How does a small protein grip the exposed edge of a beta sheet? The backbone there offers hydrogen bonds, but water can satisfy those too, and the neighboring side chains mix hydrophobic surface with polar and charged groups. That is the problem posed by this site on a DUF6894 domain-containing protein from Methylobacterium, approached here with a 78-residue minibinder.

Target sequence: MARYRFHATNGYAFVLDAVGRDVRRPERLTRRAVEVAESVMEELDDQEDWSEWSVTVHDLSGRRVLVQPFVSRAGGASQAA

Starting binder: HNMGNLTEKDKIDLKEAIEFAKAFLHKKEGISEKSLKEAEVIPIRFRKTKDSKIFRFLFILIVGGKERRPTVKVTKAN

Here is the predicted structure of the unmutated complex.
Amino acid sequence: MARYRFHATNGYAFVLDAVGRDVRRPERLTRRAVEVAESVMEELDDQEDWSEWSVTVHDLSGRRVLVQPFVSRAGGASQAA
Amino acid sequence: HNMGNLTEKDKIDLKEAIEFAKAFLHKKEGISEKSLKEAEVIPIRFRKTKDSKIFRFLFILIVGGKERRPTVKVTKAN
């Protein structure tokens, strides 16, 4: 089990996680990042285009271990939902 | 709602949230320490939940002679 921070950004707006969360199995990081993306899309109702947004996942040393786009492909809107 | 009535601890937590955001912008977005030191920071919103404090603020930065205005939301443990 290790602790990770899940940030979201499009390069102009930033949603930063100073809390972090423990993830038991590293293979679940993608699923957690998708959950974070869904939460951000629900919270930021002033955004209309998610195509430039990603979740960036960092360990506590600051190393970026995963980048998860909100929209993975042109037809991938269901993944972002 | 309680935008102007931060407790002393909330003011400390706001300062820490701003520094967290500056460190992130420097290390991950490549914004110089000079630009961040000179930045104007405009608090927009403060919200407290059971487990966390949520700060939203705007930076006004000069990067390469151009003005940039990133918005930042930081979630911090209560």
């Amino acid at each position: 089990m290790a602790r990770y921070r899940f940030h979201a950004t499009n390069g102009y707006a930033f949603v930063l996680d100073a809390v972090g969360r423990d993830v038991r199995r590293p293979e679940r990081l993608t699923r957690r990042a998708v959950e974070v993306a869904e939460s951000v899309m629900e919270e930021l109702d002033d955004q209309e285009d998610w195509s430039e947004w990603s979740v960036t996942v960092h360990d506590l040393s600051g190393r970026r271990v995963l980048v998860q786009p909100f929209v993975s492909r042109a037809g991938g809107a269901s993944q972002a939902a | 709602h309680n935008m102007g009535n931060l407790t002393e601890k909330d003011k400390i937590d706001l300062k820490e949230a701003i520094e967290f955001a500056k460190a992130f912008l420097h290390k991950k977005e490549g914004i110089s320490e000079k630009s961040l030191k000179e930045a104007e920071v405009i608090p927009i919103r403060f919200r407290k939940t059971k487990d966390s404090k949520i700060f939203r603020f705007l930076f006004i930065l000069i990067v390469g002679g151009k003005e940039r205005r990133p918005t930042v939301k930081v979630t911090k443990a209560n």

The binder lays its fourth strand, from Thr71 to Thr75, alongside the target's Tyr12 to Ala18, pairing backbone with backbone. Its first helix brings Phe20, Phe24, Leu25, Lys28 and Glu29 against the target's sheet, while its Arg56 forms a salt bridge with target Asp46.

All structures here are models, so every effect on binding is computed, not measured. Each mutant carries replacements in the binder, made on the current lead and compared with it, beginning with the starting design.

What happens with Phe20 to Ile and Phe24 to Leu, both in the first helix?

Result: The mutant scores far below the current lead. Phe20 normally rests against target Arg5, His7, Leu16, Asp17 and Ala18, and Phe24 against target His7, Phe14 and Leu16. With both rings gone, the binder cannot be placed reliably. Smaller, branched side chains may cover this surface poorly, though the two effects cannot be separated.

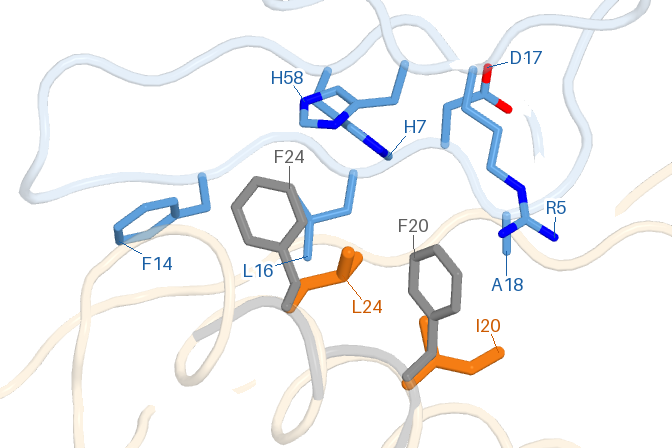
Phe20 to Ile and Phe24 to Leu, overlaid on the earlier pose, with old side chains gray, new ones orange, and target residues including His7, Phe14 and Leu16 blue. In every panel, a dashed line is a polar contact in that particular model; the text goes by what most predictions agree on, which may be fewer bonds.

How does the same helix take Phe20 to Trp with Glu29 to Leu?

Result: This pair is computed to be strongly unfavorable. In the current lead, Glu29 lies against target Phe14 and Phe20 covers the patch around target Leu16; the mutant has no dependable docked arrangement. Tryptophan may be too bulky there, but the leucine could also contribute.

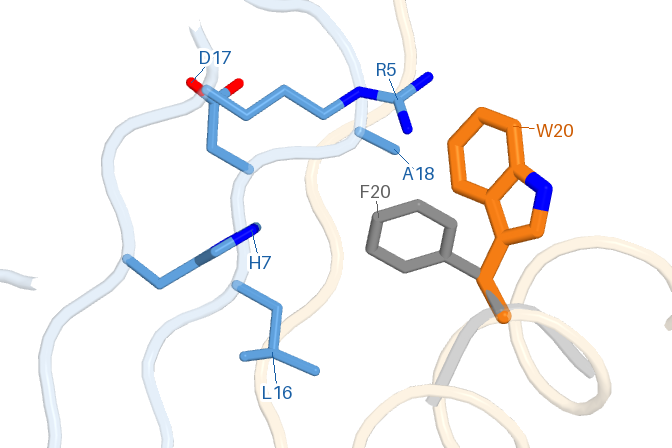
Phe20 to Trp, superimposed on the earlier pose beside target Arg5, His7 and Leu16.

What about Phe20 to Val, together with Ala77 to Tyr in the fourth strand?

Result: It scores far below the current lead. Ala77 only grazes target Val19, whereas Phe20 makes broad contact that valine is probably too short to reproduce. The mutant's position on the target is uncertain, so tyrosine's part is unknown.

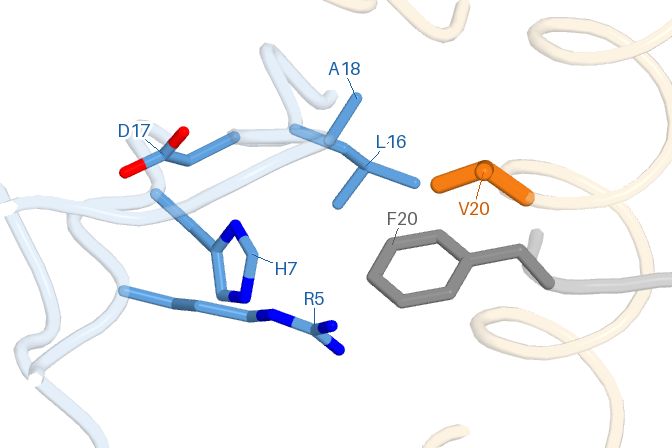
Phe20 to Val near target Arg5, His7 and Leu16.

What follows from Lys76 to Met, in the fourth strand?

Result: The mutant scores above the current lead and takes its place, so Met76 is carried forward. The replacement removes a positive charge while keeping a long, flexible side chain. Both residues merely brush target Ala18 and Val19, so the contacts do not explain the gain.

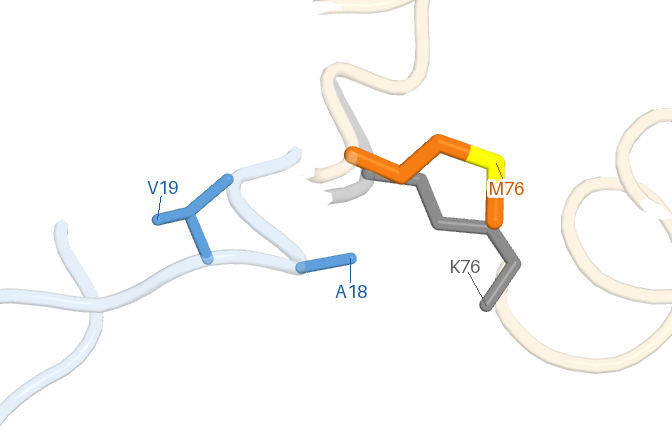
Lys76 to Met beside target Ala18 and Val19.

How does Phe20 to Tyr, which adds a hydroxyl to the ring, compare?

Result: The replacement is computed to be unfavorable. Tyrosine stays against target Leu16, Asp17 and Ala18 and hydrogen-bonds to the Asp17 backbone, but leaves Arg5 and His7. Binder Phe24 also loses target Phe14. Accommodating the hydroxyl seems to cost more in packing than the new bond repays.

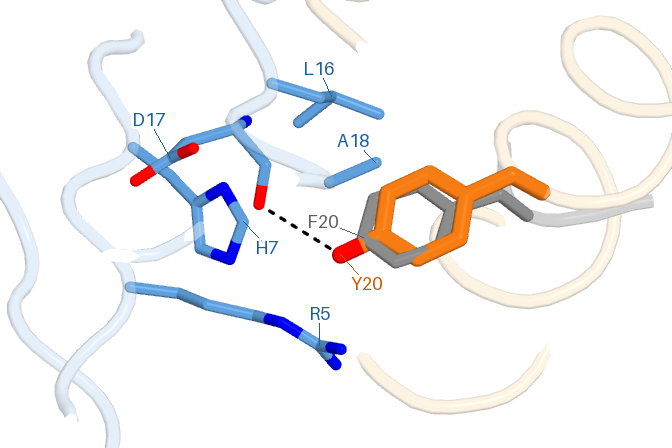
Phe20 to Tyr among target Arg5, His7, Leu16, Asp17 and Ala18.

Where do we land with Lys28 to Asp in the helix and Val72 to Tyr in the fourth strand?

Result: Together they score far below the current lead. Aspartate loses lysine's hydrogen bond to the target Gly62 backbone and hardly reaches target His58. Tyrosine keeps valine's contact with target Phe14 but not Leu16. The binder shifts, giving up salt bridges to target Glu43 and Asp46, and either replacement could be responsible.

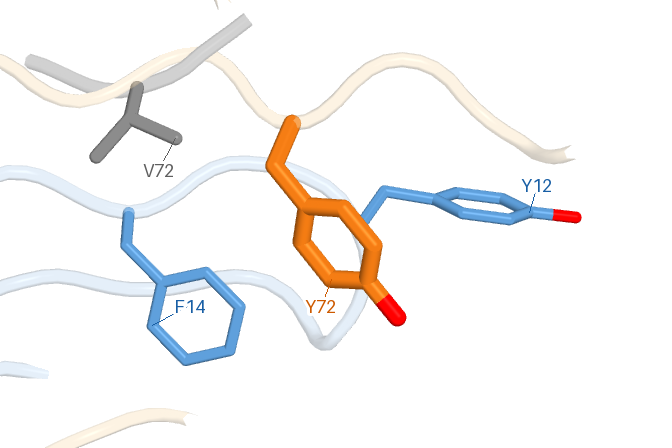
Val72 to Tyr near target Tyr12 and Phe14, with the old binder overlaid on the new pose.

What does Phe24 to Glu do in the first helix?

Result: The computed effect is strongly unfavorable. Of the ring's target partners, His7, Phe14 and Leu16, glutamate retains only Leu16. Binder Lys28 gains contact with target His7 but loses its bond to target Gly62. A carboxylate is costly to strip of water, which probably makes it a poor occupant of this largely hydrophobic spot.

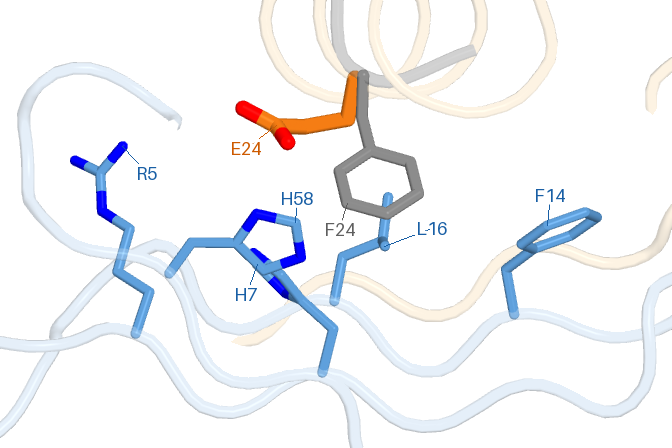
Phe24 to Glu beside target His7, Phe14 and Leu16.

What if Lys28 to Gln in the helix accompanies Lys73 to Ile in the pairing strand?

Result: This mutant scores above the current lead, and both replacements are carried forward. Glutamine preserves the contact with target His58 and the bond to the target Gly62 backbone. Isoleucine keeps the backbone pairing and the contact with target Val15, trading a salt bridge with target Glu43 for contact with target Leu44. Binder Thr71 loses its backbone bond to target Tyr12. A beta-branched, hydrophobic residue plausibly suits both the strand and its neighbors, but neither replacement can claim the gain alone.

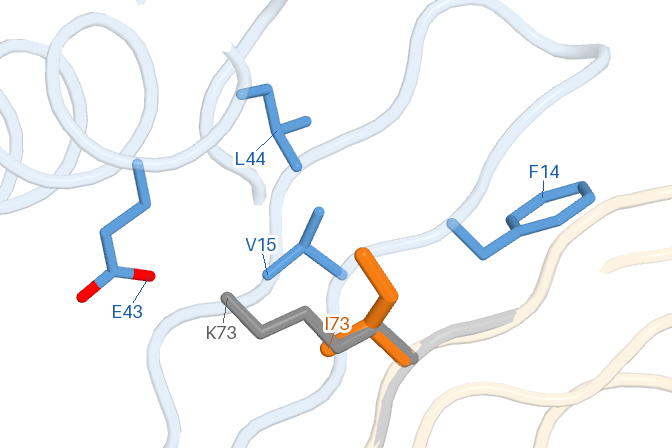
Lys73 to Ile with target Phe14, Val15, Glu43 and Leu44.

How does that strand respond to Val74 to Ser?

Result: Serine scores far below the current lead. Valine's contact with target Leu16 gives way to contact with target Val15, and Ser74 makes the backbone bonds to target Phe14 and Leu16 previously made by Ile73. The strand appears to slip by one residue, suggesting that valine's hydrophobic side chain helps hold it in register.

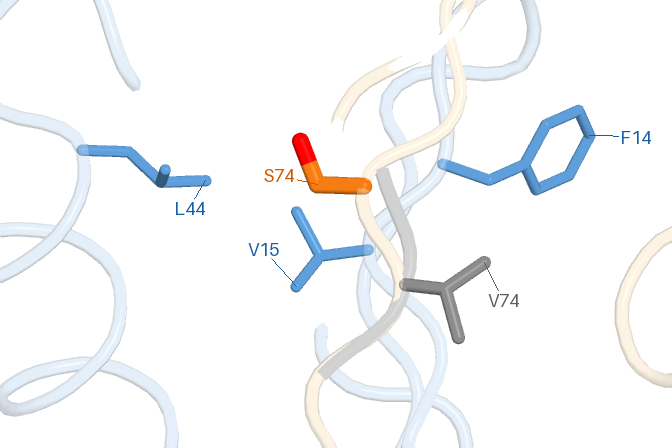
Val74 to Ser near target Phe14, Val15 and Leu44, with the old binder superimposed on the new pose.

What comes of Arg56 to Met in the second strand with Val72 to Arg in the fourth?

Result: The combination is computed to be highly unfavorable. Methionine cannot keep the salt bridge to target Asp46. Arg72 leaves valine's place against target Phe14 and Leu16, instead touching Ala13 and bonding to the Phe14 backbone. The strand pairing is rearranged, perhaps because a long, charged side chain fits poorly there, although the missing bridge may matter too.

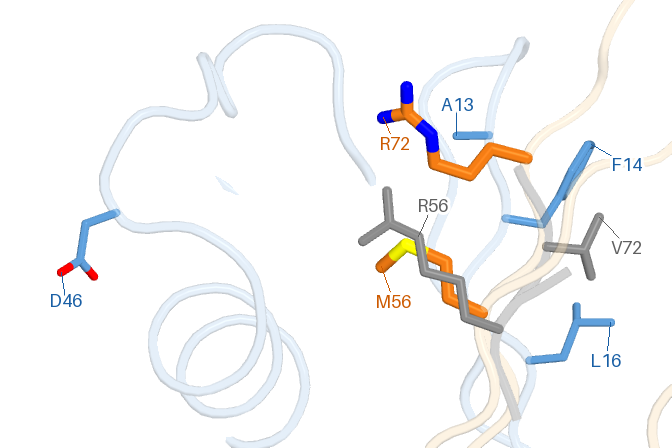
Val72 to Arg and Arg56 to Met with target Ala13, Phe14, Leu16 and Asp46.

What is the effect of Thr71 to Ile, at the start of the pairing strand?

Result: The mutant scores about level with the current lead, which keeps Thr71. Either residue hydrogen-bonds to target Phe14 through its backbone, and both are beta-branched, which may explain the tolerance.

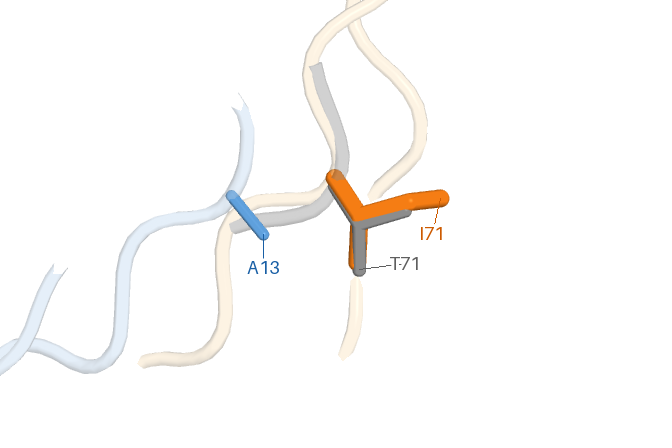
Thr71 to Ile beside target Ala13.

How do Lys27 to Tyr and Gln28 to His fare in the first helix?

Result: They are computed to be roughly neutral and are not kept. Hydrogen bonds from Lys27 to the target Ser61 backbone and from Gln28 to the target Gly62 backbone disappear. Tyrosine only skims Gly62, while histidine stays against target His58 and adds a hydrogen bond to it, possibly offsetting the losses.

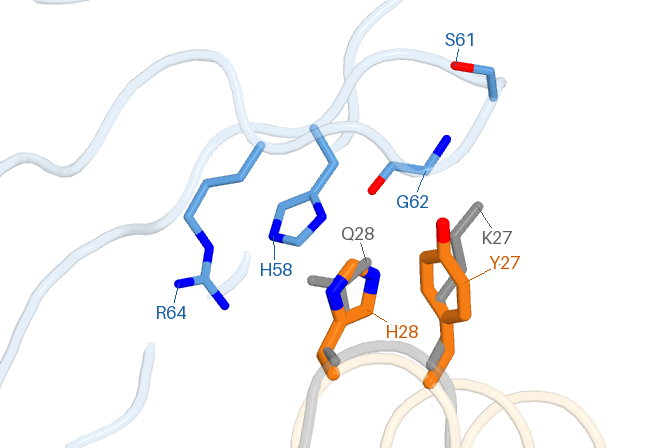
Lys27 to Tyr and Gln28 to His near target His58, Ser61 and Gly62.

What happens with Arg47 to Val, in the first strand?

Result: Predicted binding is essentially unchanged, and the current lead stands. Arginine makes only glancing contact with target Glu43, and valine has no consistent target partner, so there is apparently little to lose.

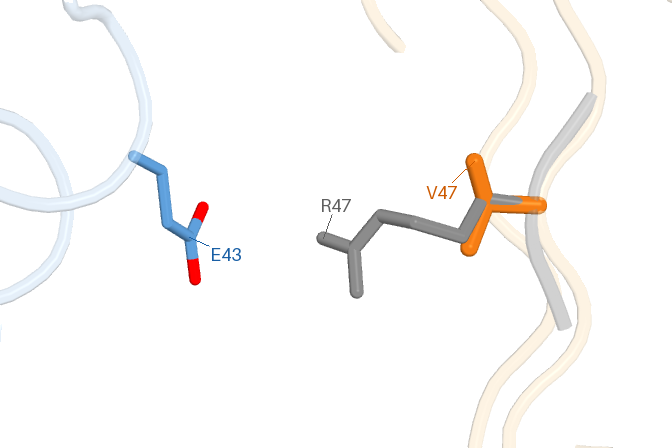
Arg47 to Val near target Glu43.

And reversing a charge on the helix, with Lys27 to Glu?

Result: It scores on a par with the current lead and is not adopted. Glutamate loses the hydrogen bond to the target Ser61 backbone and finds no lasting substitute, suggesting that this bond contributes little.

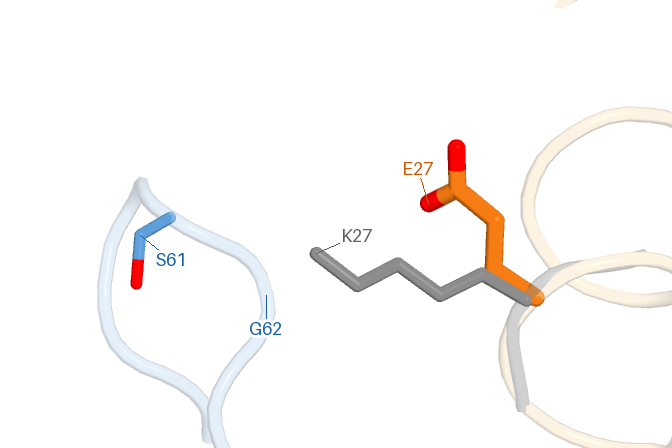
Lys27 to Glu beside target Ser61 and Gly62.

What does Phe20 to Glu do, placing an acid near target Arg5?

Result: The mutant scores far below the current lead. Glutamate forms a salt bridge with Arg5 and still touches target Ala18, but the ring's contacts with target His7, Leu16 and Asp17 vanish. A charge pair seems a poor substitute for a broad, flat surface.

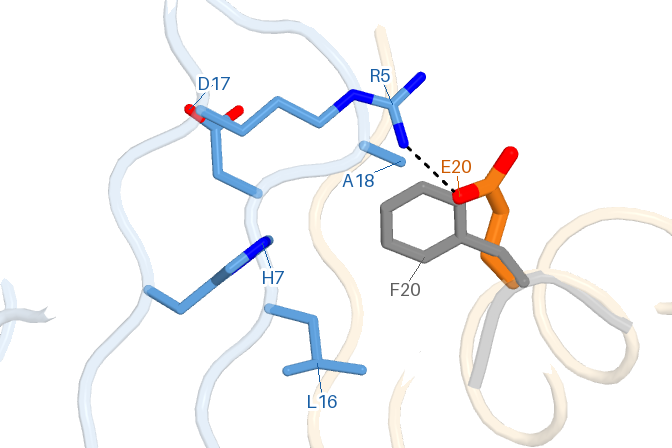
Phe20 to Glu among target Arg5, His7, Leu16 and Ala18.

How does Phe24 to Ser in the helix combine with Thr75 to Trp in the pairing strand?

Result: The pair is computed to be about neutral, leaving the current lead in place. Serine retains only target Leu16 from the ring's partners, and binder Val72 and Val74 lose contact with target Phe14 and Leu16, respectively. Tryptophan keeps threonine's backbone bonds to target Leu16 and Ala18 while reaching target Ser39, Val40 and Glu43. Binder Gln28 switches its hydrogen bond from target Gly62 to His7. The new contacts may balance the lost ones, but neither replacement is tested alone.

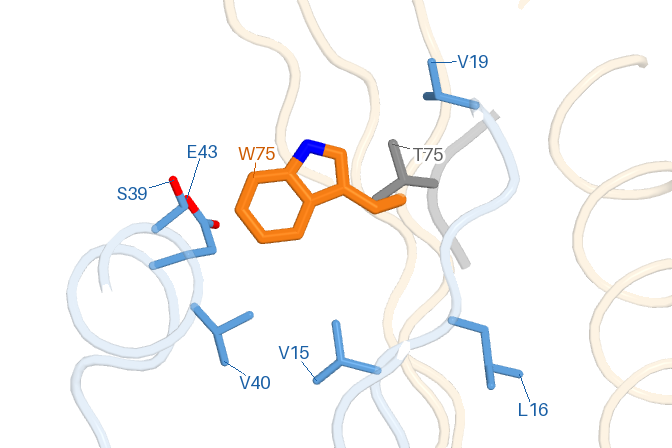
Thr75 to Trp with target residues including Ser39, Val40 and Glu43.

What about Phe24 to Tyr, with Ile60 to Thr in the second strand?

Result: This mutant scores much like the current lead, and neither replacement is retained. Tyrosine preserves the ring's contacts with target His7, Phe14 and Leu16, while neither residue at binder position 60 steadily engages the target. Position 24 appears to accommodate a hydroxyl more readily than position 20.

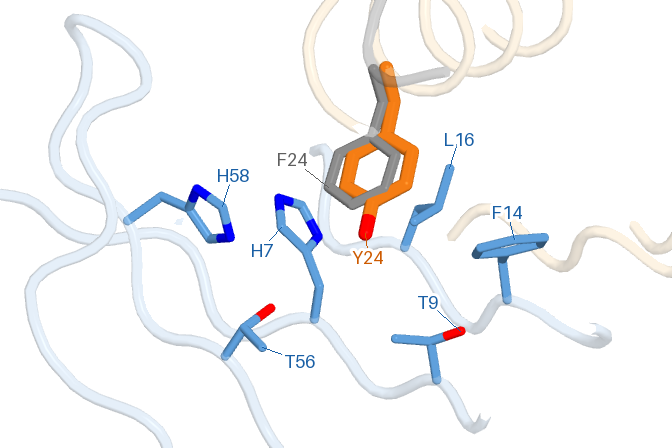
Phe24 to Tyr beside target His7, Phe14, Leu16 and His58.

What follows from Phe20 to Leu in the helix with Arg56 to Asn in the second strand?

Result: These replacements are computed to be strongly unfavorable. Leucine reduces the ring's broad contact to a light touch on target Leu16 and Ala18, and asparagine loses the salt bridge to target Asp46. Hydrophobicity alone may be insufficient at position 20, though both losses could contribute.

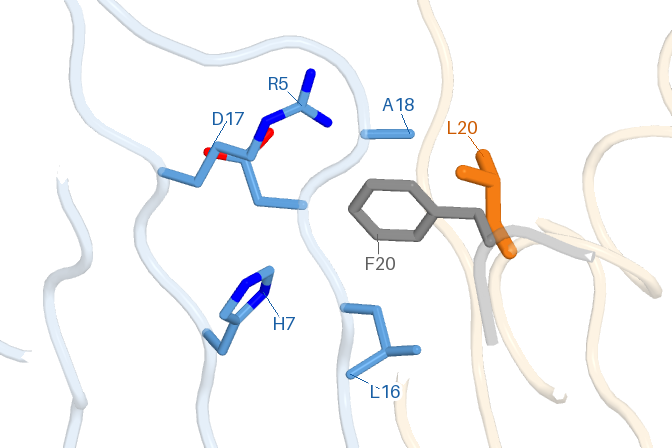
Phe20 to Leu near target Arg5, His7, Leu16 and Ala18.

The best design in the series carries Lys28 to Gln, Lys73 to Ile and Lys76 to Met. It scores far above the starting binder, and its interface is modeled with confidence.

Final binder: HNMGNLTEKDKIDLKEAIEFAKAFLHKQEGISEKSLKEAEVIPIRFRKTKDSKIFRFLFILIVGGKERRPTVIVTMAN

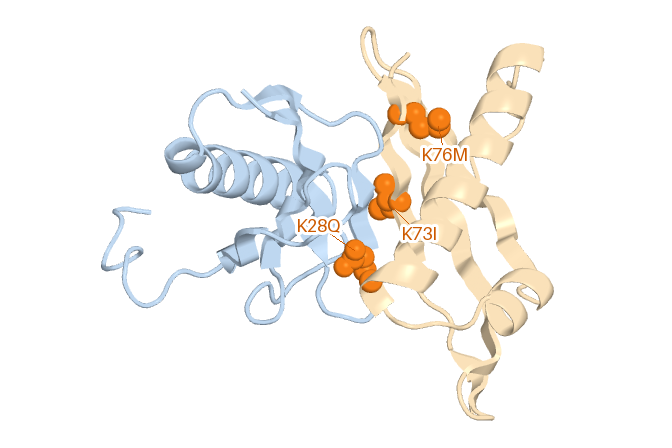
The final complex, with the target pale blue, the binder pale orange, and side chains that differ from the start as orange spheres.

So what does this target want from a binder? The predictions favor a strand paired with the backbone of target Phe14, Leu16 and Ala18, backed by a helix that lays aromatic rings across the sheet. Phenylalanine is preferred at binder position 20, where every mutant with another residue scores lower. At position 24, phenylalanine or tyrosine preserves the packing; serine is tolerated in the one mutant that also carries Trp75.

Along the binder's strand, the predictions favor compact hydrophobic side chains: valines at 72 and 74 toward target Phe14 and Leu16, and isoleucine at 73 toward target Val15 and Leu44. Ile73 is favored in company with Gln28, a neutral hydrogen-bonding residue beside target His58 and Gly62, and Met76 is favored for reasons that remain unclear. Keeping binder Arg56 opposite target Asp46 is prudent, although its contribution is never isolated. Binder positions 27, 47, 60 and 71 appear tolerant of the replacements tried.

The models argue against acids at binder positions 20 and 24, serine at 74, and probably bulky or charged residues at 72. Above all, they favor keeping the central packing and strand register over trading them for an extra hydrogen bond or salt bridge.